Biochemist: The target is bacterial ribosome-binding factor A, which helps the small ribosomal subunit mature. Its sequence is: MDSIRQQKVAEMLKRNFSMVLAEEGKYIYGYSVMVSVTFVLITPDLQLAKIYLSVFNTENKQEPLLEMEENMPRLKQSLYARIKKQMRVMPEIKFFLDDTIDEMYKVDALLKKMHDENQFGEES

The starting design is an 85-residue minibinder: SMTIVELVEEQVRVAQRIYNYLSPILDDPEKLARLEYLLNEFQAKASAYFASGGDKAKLSDAAPASRTLLNFIREVLEDMAAENQ

Here is the predicted structure of the unmutated complex.
């Protein structure tokens, strides 16, 4: 279970990084793609922040993450400018994909297949 | 190609289809109650997002709610698969 300090830092990073993406994201992954911060996990020593991202309006959901990683120095500088009064040392940042819609489609397809097999009684 | 609003609308439609397939075969009343609660939470937050015209703050409520609902659905399906072995 994360400490109260970890939870507070994670929430601060989530809020401030969301603001960075709101202002700068379009210049990195374009106007048609939306990237939203779903949650942040931070290590107990506060040295690594894992930022989980939901990606909308694109089939290749890894491409916006790669473009963000290519722009990591810019994104880290913008984040630091927002949080420097609240943290003395900025953590390392890693991005992870939160693929909720794609997982929903897989679950839907599984349940549909189960339903269709029961309805038709096909060679099961 | 889809707008963000259209994508959230699609999540709502898919979540409802999943519920329609799953609820008749889910025998555990506590799990069914939890499923209905999480679906209602997501639907309410998505509705607020639609009503706002796509406000980013409302999206920040709806996106975690859809993830929480999905995680629970996956857990239910894993439990059911284990029971049917």
């Amino acid at each position: 279970m994360d400490s109260i300090r970890q939870q507070k830092v994670a929430e601060m990073l989530k809020r401030n990084f969301s603001m960075v993406l709101a202002e700068e994201g379009k210049y990195i992954y374009g106007y048609s793609v939306m990237v939203s911060v779903t949650f942040v996990l931070i290590t107990p020593d506060l040295q690594l922040a894992k930022i989980y991202l939901s990606v909308f309006n694109t089939e290749n959901k890894q491409e916006p993450l790669l473009e963000m990683e290519e722009n990591m120095p810019r994104l880290k500088q913008s984040l630091y400018a927002r949080i420097k009064k609240q943290m003395r040392v900025m953590p390392e940042i890693k991005f992870f994909l939160d693929d909720t819609i794609d997982e929903m489609y897989k679950v839907d397809a599984l349940l549909k297949k189960m339903h269709d097999e029961n309805q038709f009684g096909e060679e099961s | 190609s889809m707008t963000i609003v259209e994508l959230v609308e699609e999540q709502v439609r898919v979540a409802q289809r999943i519920y329609n397939y799953l609820s008749p075969i889910l025998d555990d009343p506590e799990k069914l109650a939890r499923l209905e609660y999480l679906l209602n939470e997501f639907q309410a937050k998505a509705s607020a997002y639609f009503a706002s015209g796509g406000d980013k703050a409302k999206l920040s409520d709806a996106a975690p709610a859809s993830r929480t609902l999905l995680n629970f659905i996956r857990e239910v399906l894993e439990d059911m698969a284990a029971e049917n072995q």

What site does it cover?

Structural biologist: Mainly a target helix running from T100 to H115, where hydrophobic I101, M104, V107 and L111 lie beside acidic E103 and D108. Binder helices 1 and 3 meet this helix and also reach target strand residues M34 and F56. Every structure and verdict on binding here is predicted from a modeled interface, not measured. Each candidate is compared with the parent, the best design so far.

Biochemist: What does A15I do in helix 1?

Structural biologist: It ranks worse. Binder A15 only grazes target M104, and the isoleucine variant cannot be placed reliably on the target. A branched side chain may need more room than this position offers, but that is an inference.

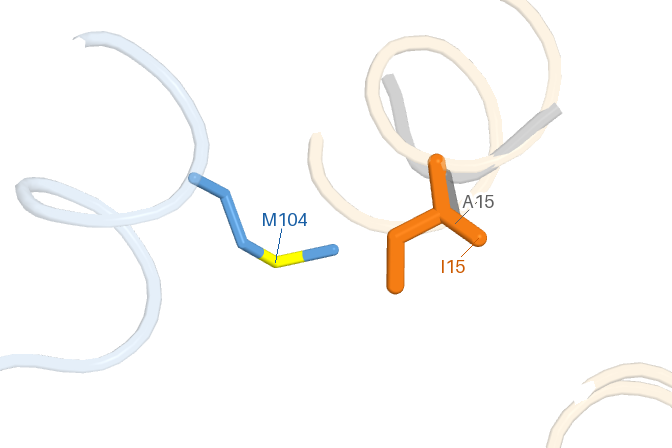
A15I is overlaid on the parent's pose near target M104, with the old side chain gray, the new one orange and target residues blue. Throughout, dashed lines are the polar contacts of just the one model drawn; some don't hold up in repeat predictions, and the text doesn't count them.

Biochemist: And I73L, in helix 3?

Structural biologist: The predicted effect is negative. Binder I73 makes marginal contact with target V107. Leucine has the same size with different branching, so shape may matter, though the variant's placement is too uncertain to show how.

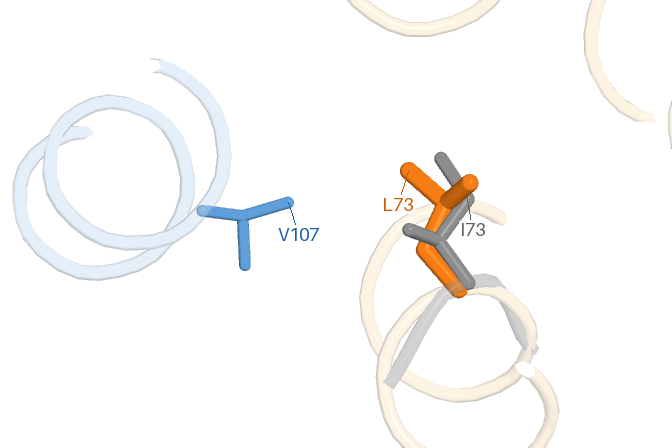
I73L is overlaid on the parent's pose beside target V107.

Biochemist: How does Q11Y fare, back in helix 1?

Structural biologist: It ranks lower. Binder Q11 rests against target I101 and M104. An aromatic ring might be hard to accommodate there, but there is no dependable model of the new contacts.

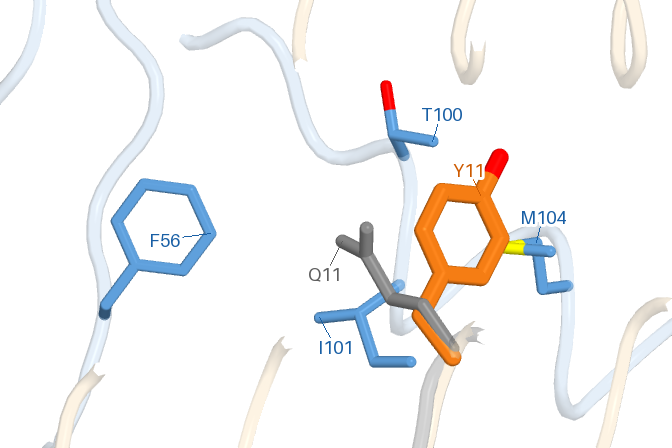
Q11Y is overlaid on the parent's pose among target F56, T100, I101 and M104.

Biochemist: What about Q11S/R67Y?

Structural biologist: The pair is predicted to be deleterious. In helix 3, binder R67 forms salt bridges with target D98, D99 and E103 and a hydrogen bond to T100. Tyrosine lacks the charge that suits this acidic patch, while serine has less reach than glutamine toward target I101 and M104. The new complex is uncertain, and either replacement could be responsible.

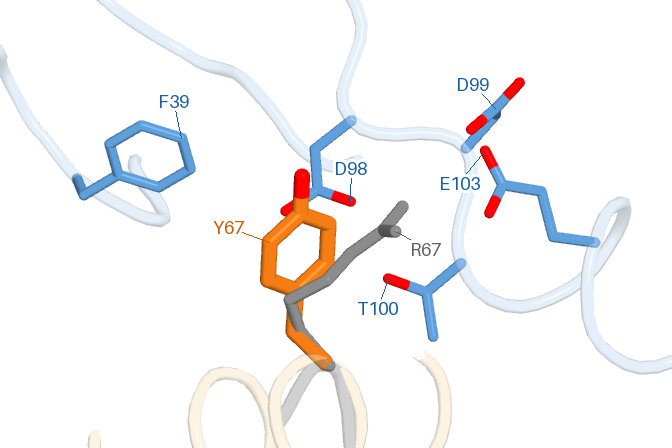
R67Y is overlaid on the parent's pose with target F39, D98, D99, T100 and E103.

Biochemist: And Q11V alone?

Structural biologist: It ranks worse, so the starting design remains the parent. Again the variant has no trustworthy placement. Since both a large ring and a compact hydrophobic group fall short, glutamine's slender, flexible shape or its polar tip may suit the space beside target M104.

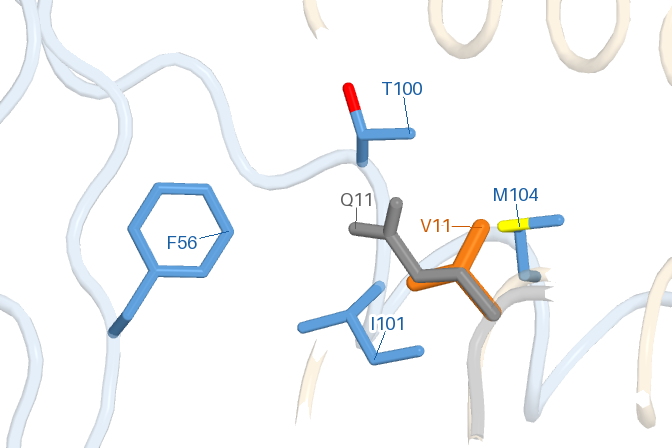
Q11V is overlaid on the parent's pose near target F56, T100, I101 and M104.

Biochemist: What happens with L59F/R74I, both in helix 3?

Structural biologist: This candidate ranks far better and becomes the parent. Binder L59 only brushes target M34, whereas F59 lies against target S36, T38, S54 and F56. Meanwhile, R74I trades a salt bridge with target E103 for faint contact with E103 and V107, and binder Q11 loses its packing against target I101. A broad ring covering the strand surface is a plausible source of the gain, but neither replacement is tested alone.

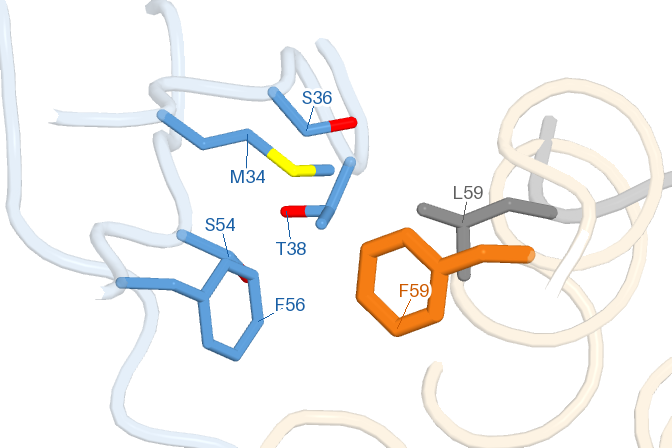
L59F is shown with target M34, S36, T38, S54 and F56.

Biochemist: From that parent, how does E10L/K56R do?

Structural biologist: It ranks lower. In helix 1, binder E10 sits against target I101 and Y105 and hydrogen-bonds to Y105. Leucine keeps the packing but cannot make that bond. In helix 3, arginine contacts target M34 just as lysine does. The missing hydrogen bond is the visible difference, although the pair leaves the cause open.

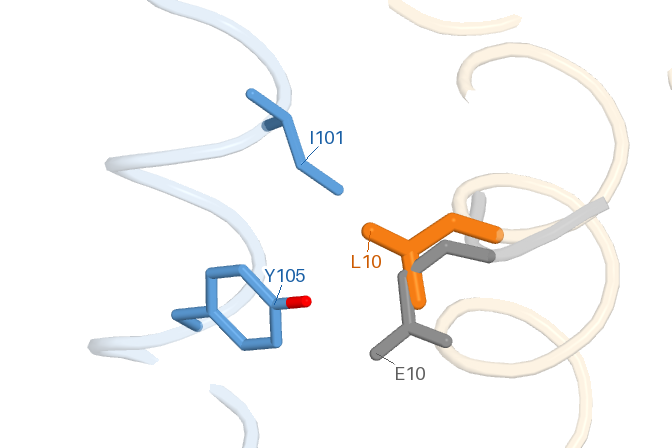
E10L is shown beside target I101 and Y105.

Biochemist: And Q11S/K56W?

Structural biologist: The predicted effect is negative. Tryptophan extends the contact from target M34 to V35 and S36, but serine only skims target I101 and M104, where glutamine rests firmly on M104. Binder E10 also loses packing with target I101, and binder R17 with target D108. Losses along the target helix may outweigh the added strand contact.

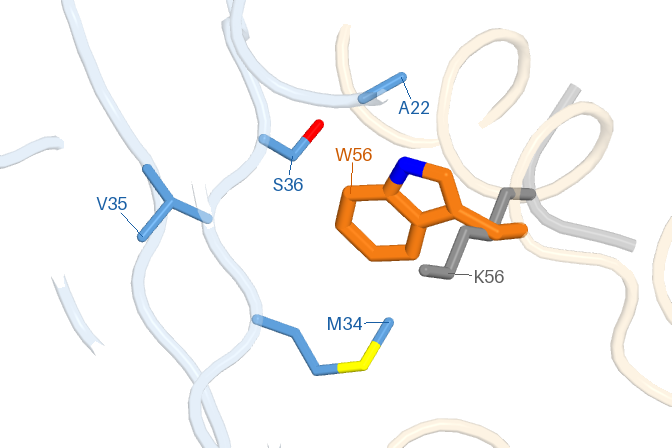
K56W is shown with target A22, M34, V35 and S36.

Biochemist: What does E10Y do?

Structural biologist: It ranks far worse. Tyrosine loses glutamate's packing and hydrogen bond, leaving only glancing contact with target Y105 and D108. Further along helix 1, binder V14, R17 and L22 lose their packing against target Y105, D108 and L111, respectively. That suggests the bulky ring disturbs how the whole helix sits.

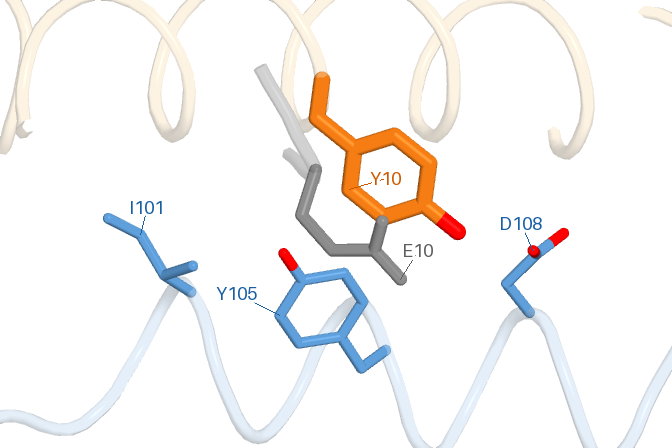
E10Y is shown near target I101, Y105 and D108.

Biochemist: And E10Q at the same position?

Structural biologist: It is predicted to be deleterious. Glutamine is nearly glutamate's shape, yet it makes little contact with target I101 and Y105 and lacks the hydrogen bond, even as binder Q11 regains target I101. Every replacement tried at binder position 10 loses the bond to target Y105, so a carboxylate, a strong hydrogen-bond acceptor, appears preferred.

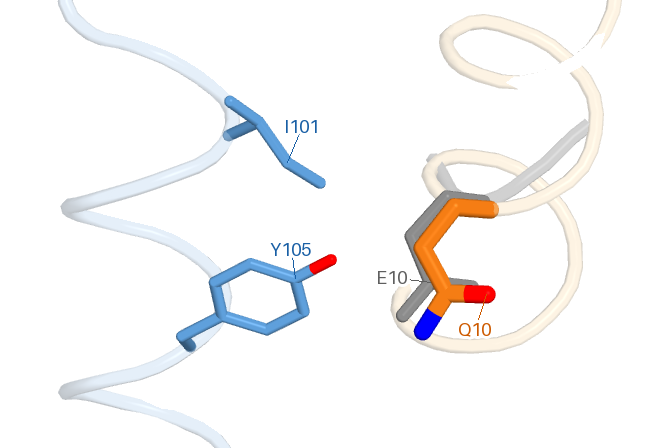
E10Q is shown beside target I101 and Y105.

Biochemist: How about S66V, in helix 3?

Structural biologist: It ranks higher and is carried forward. Binder S66 hardly reaches target T100 and M104, whereas valine settles against M104. Exchanging a hydroxyl for a small nonpolar surface probably suits the methionine. Elsewhere, binder S60 gains a hydrogen bond to target K14, while binder E10 gives up its packing with target I101.

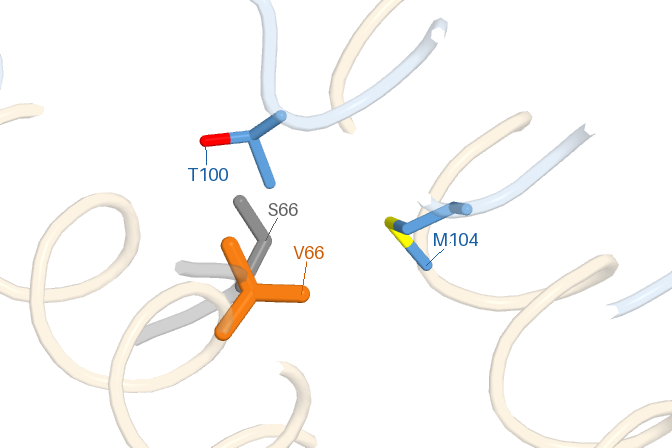
S66V is shown with target T100 and M104.

Biochemist: What is the effect of Y21F, in helix 1?

Structural biologist: That candidate ranks worse. Both rings lie against target L111, K112 and H115, so the contacts don't explain the result. The hydroxyl may be useful in these partly polar surroundings, and the parent keeps its tyrosine.

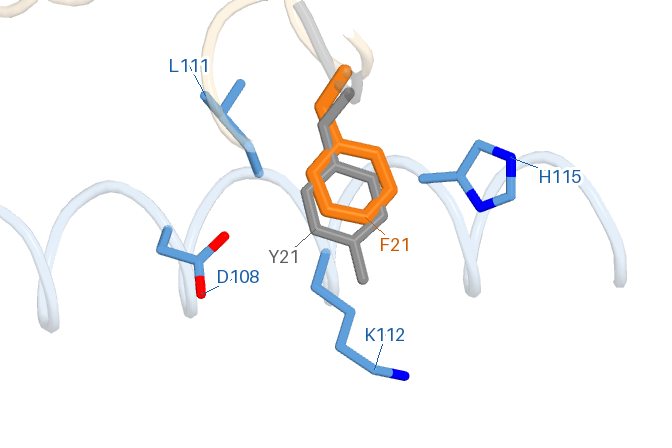
Y21F is shown among target D108, L111, K112 and H115.

Biochemist: And I4P, near the start of helix 1?

Structural biologist: It is predicted to be beneficial and joins the parent. Isoleucine contacts target M34 and F56, while proline keeps only F56 in this model. Binder S60 also gains a hydrogen bond to the backbone of target V37. Proline is often tolerated in a helix's first turn, and its compact ring may let the binder sit more favorably against the strands.

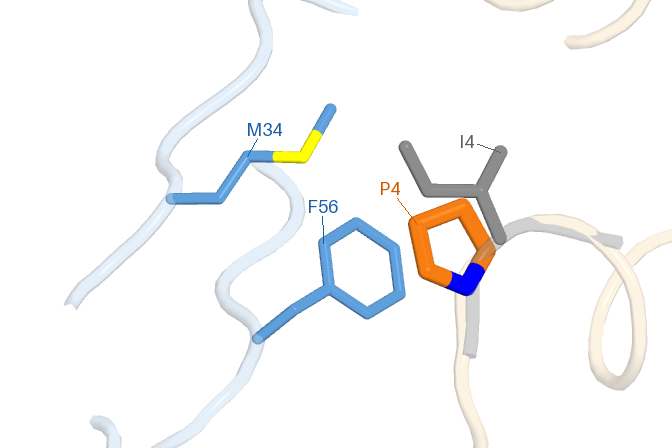
I4P is shown beside target M34 and F56.

Biochemist: What does L70K do in helix 3?

Structural biologist: The predicted effect is strongly negative. Binder L70 nestles among target T100, E103, M104 and V107. Lysine adds a salt bridge with target E103 but loses V107. Binder P4, Q11 and L22 also lose packing with target F56, M104 and L111, respectively. New contacts appear, including binder Q11 with target I101 and binder K56 with target A22. Placing a charge in this largely nonpolar spot seems to shift the interface at a cost the salt bridge cannot repay.

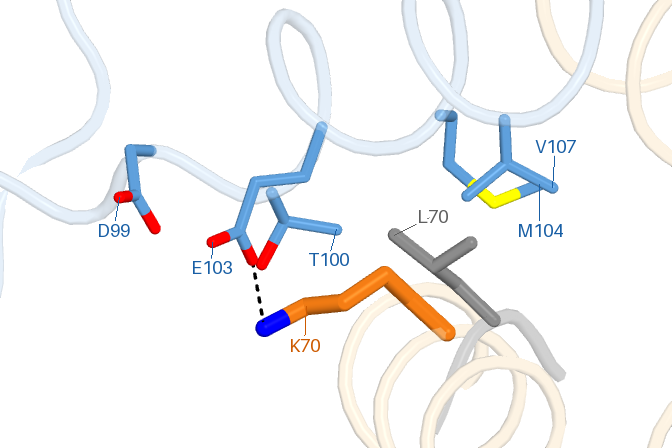
L70K is shown with target D99, T100, E103, M104 and V107.

Biochemist: How does I18V/R67E compare?

Structural biologist: It ranks lower. In helix 1, valine retains isoleucine's contacts with target V107, D108 and L111. Glutamate at binder position 67 keeps target F39 but loses the salt bridges to D99 and E103, along with the packing and hydrogen bond to T100. Reversing the charge beside an acidic patch is the likelier cause, though the smaller valine could contribute.

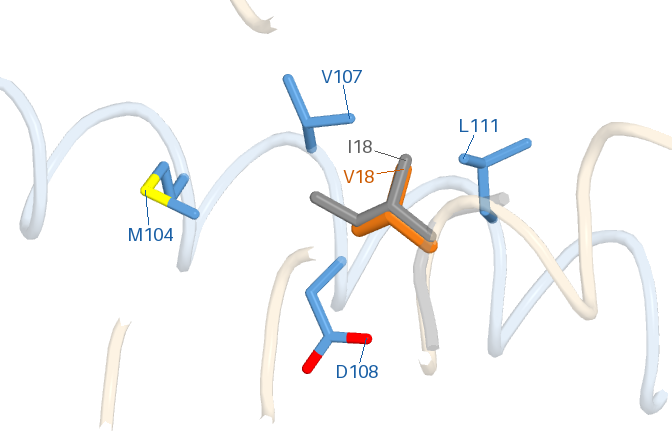
I18V is shown among target M104, V107, D108 and L111.

Biochemist: And S1D, in the loop at the binder's amino terminus?

Structural biologist: It is predicted to be neutral, so the parent keeps serine. Binder S1 grazes target T58, while aspartate forms a salt bridge with target K61. An ion pair at a presumably mobile, exposed chain end may add little, because water already stabilizes both charges.

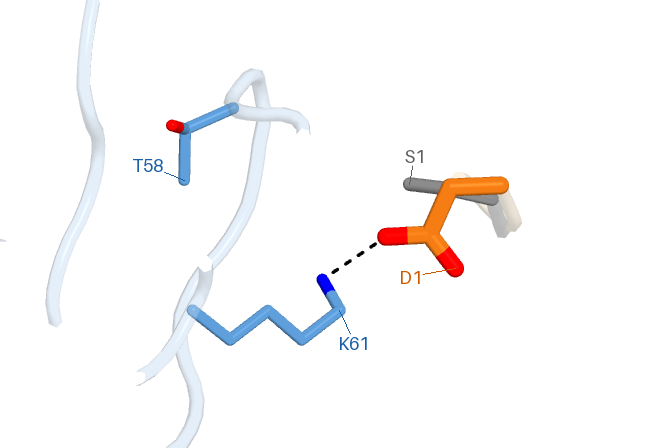
S1D is shown near target T58 and K61.

Biochemist: What about P64G, within helix 3?

Structural biologist: It ranks better and becomes the parent. Proline lightly touches target K14, T38 and F39, and glycine lightly touches just K14 and T38, so no added contact accounts for the gain. Proline inside a helix interrupts backbone hydrogen bonding, and removing it may relieve strain.

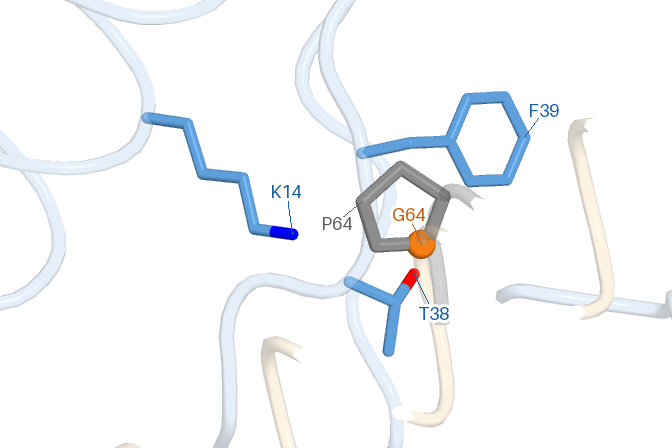
P64G is shown with target K14, T38 and F39.

Biochemist: How does I74M fare in the same helix?

Structural biologist: It ranks about the same, and isoleucine stays. Both side chains make only marginal contact with target E103 and V107. This looks like a peripheral position where the two hydrophobic shapes serve equally well.

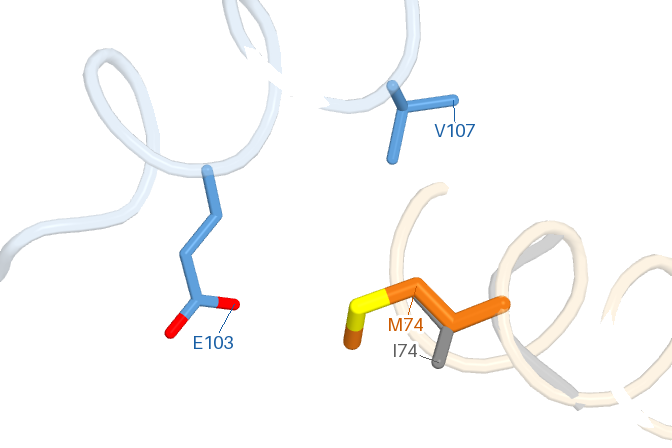
I74M is shown beside target E103 and V107.

Biochemist: And Q11L/L77F?

Structural biologist: That candidate ranks far lower. In helix 3, binder L77 only brushes target V107, L110 and L111, while phenylalanine presses against them and reaches M114. At binder position 11, leucine contacts target I101 in place of M104. The result fits the poor showing of other Q11 replacements, but the larger ring might also displace the binder, and the two effects cannot be separated.

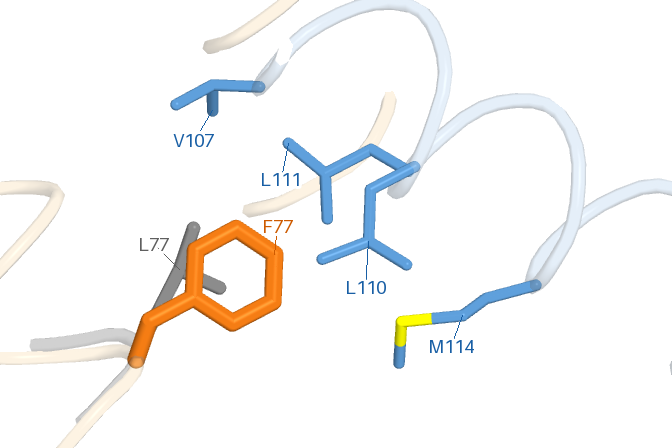
L77F is shown with target V107, L110, L111 and M114.

Biochemist: Which design ranks best overall?

Structural biologist: The one carrying I4P/L59F/P64G/S66V/R74I. It ranks far better than the start, and its interface is predicted with confidence. Its sequence is: SMTPVELVEEQVRVAQRIYNYLSPILDDPEKLARLEYLLNEFQAKASAYFASGGDKAKFSDAAGAVRTLLNFIIEVLEDMAAENQ

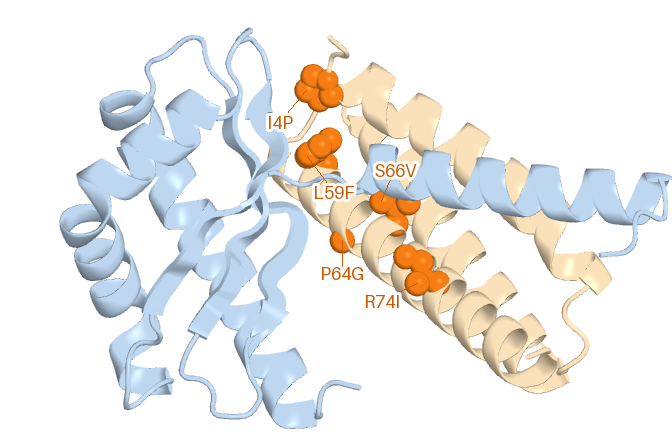
The final complex shows the target in pale blue and the binder in pale orange, with side chains that differ from the start as orange spheres.

Biochemist: So what does this target want from a binder?

Structural biologist: The predictions favor nonpolar coverage of the target helix, supplied by binder L7, V14, I18, L22, V66 and L70, with Q11 against target M104 and Y21 by target L111, K112 and H115. On the target strands, the favored design places aromatic F59, whose benefit is seen only together with R74I, and compact P4.

Around that core, the models favor matched polar partners. Binder E10 hydrogen-bonds to target Y105, binder R17 pairs with target D108, and binder R67 meets target D99 and E103. The binder's small S60 hydrogen-bonds to target K14 and the V37 backbone.

On the binder, the predictions argue against lysine at position 70, proline at 64, isoleucine at 15, and the replacements tried for E10 and Q11. Pairs that remove R67's positive charge also rank lower, as do the conservative Y21F and I73L. An extra salt bridge or a larger ring is not enough by itself, and is best judged by whether the rest of the modeled interface stays in place.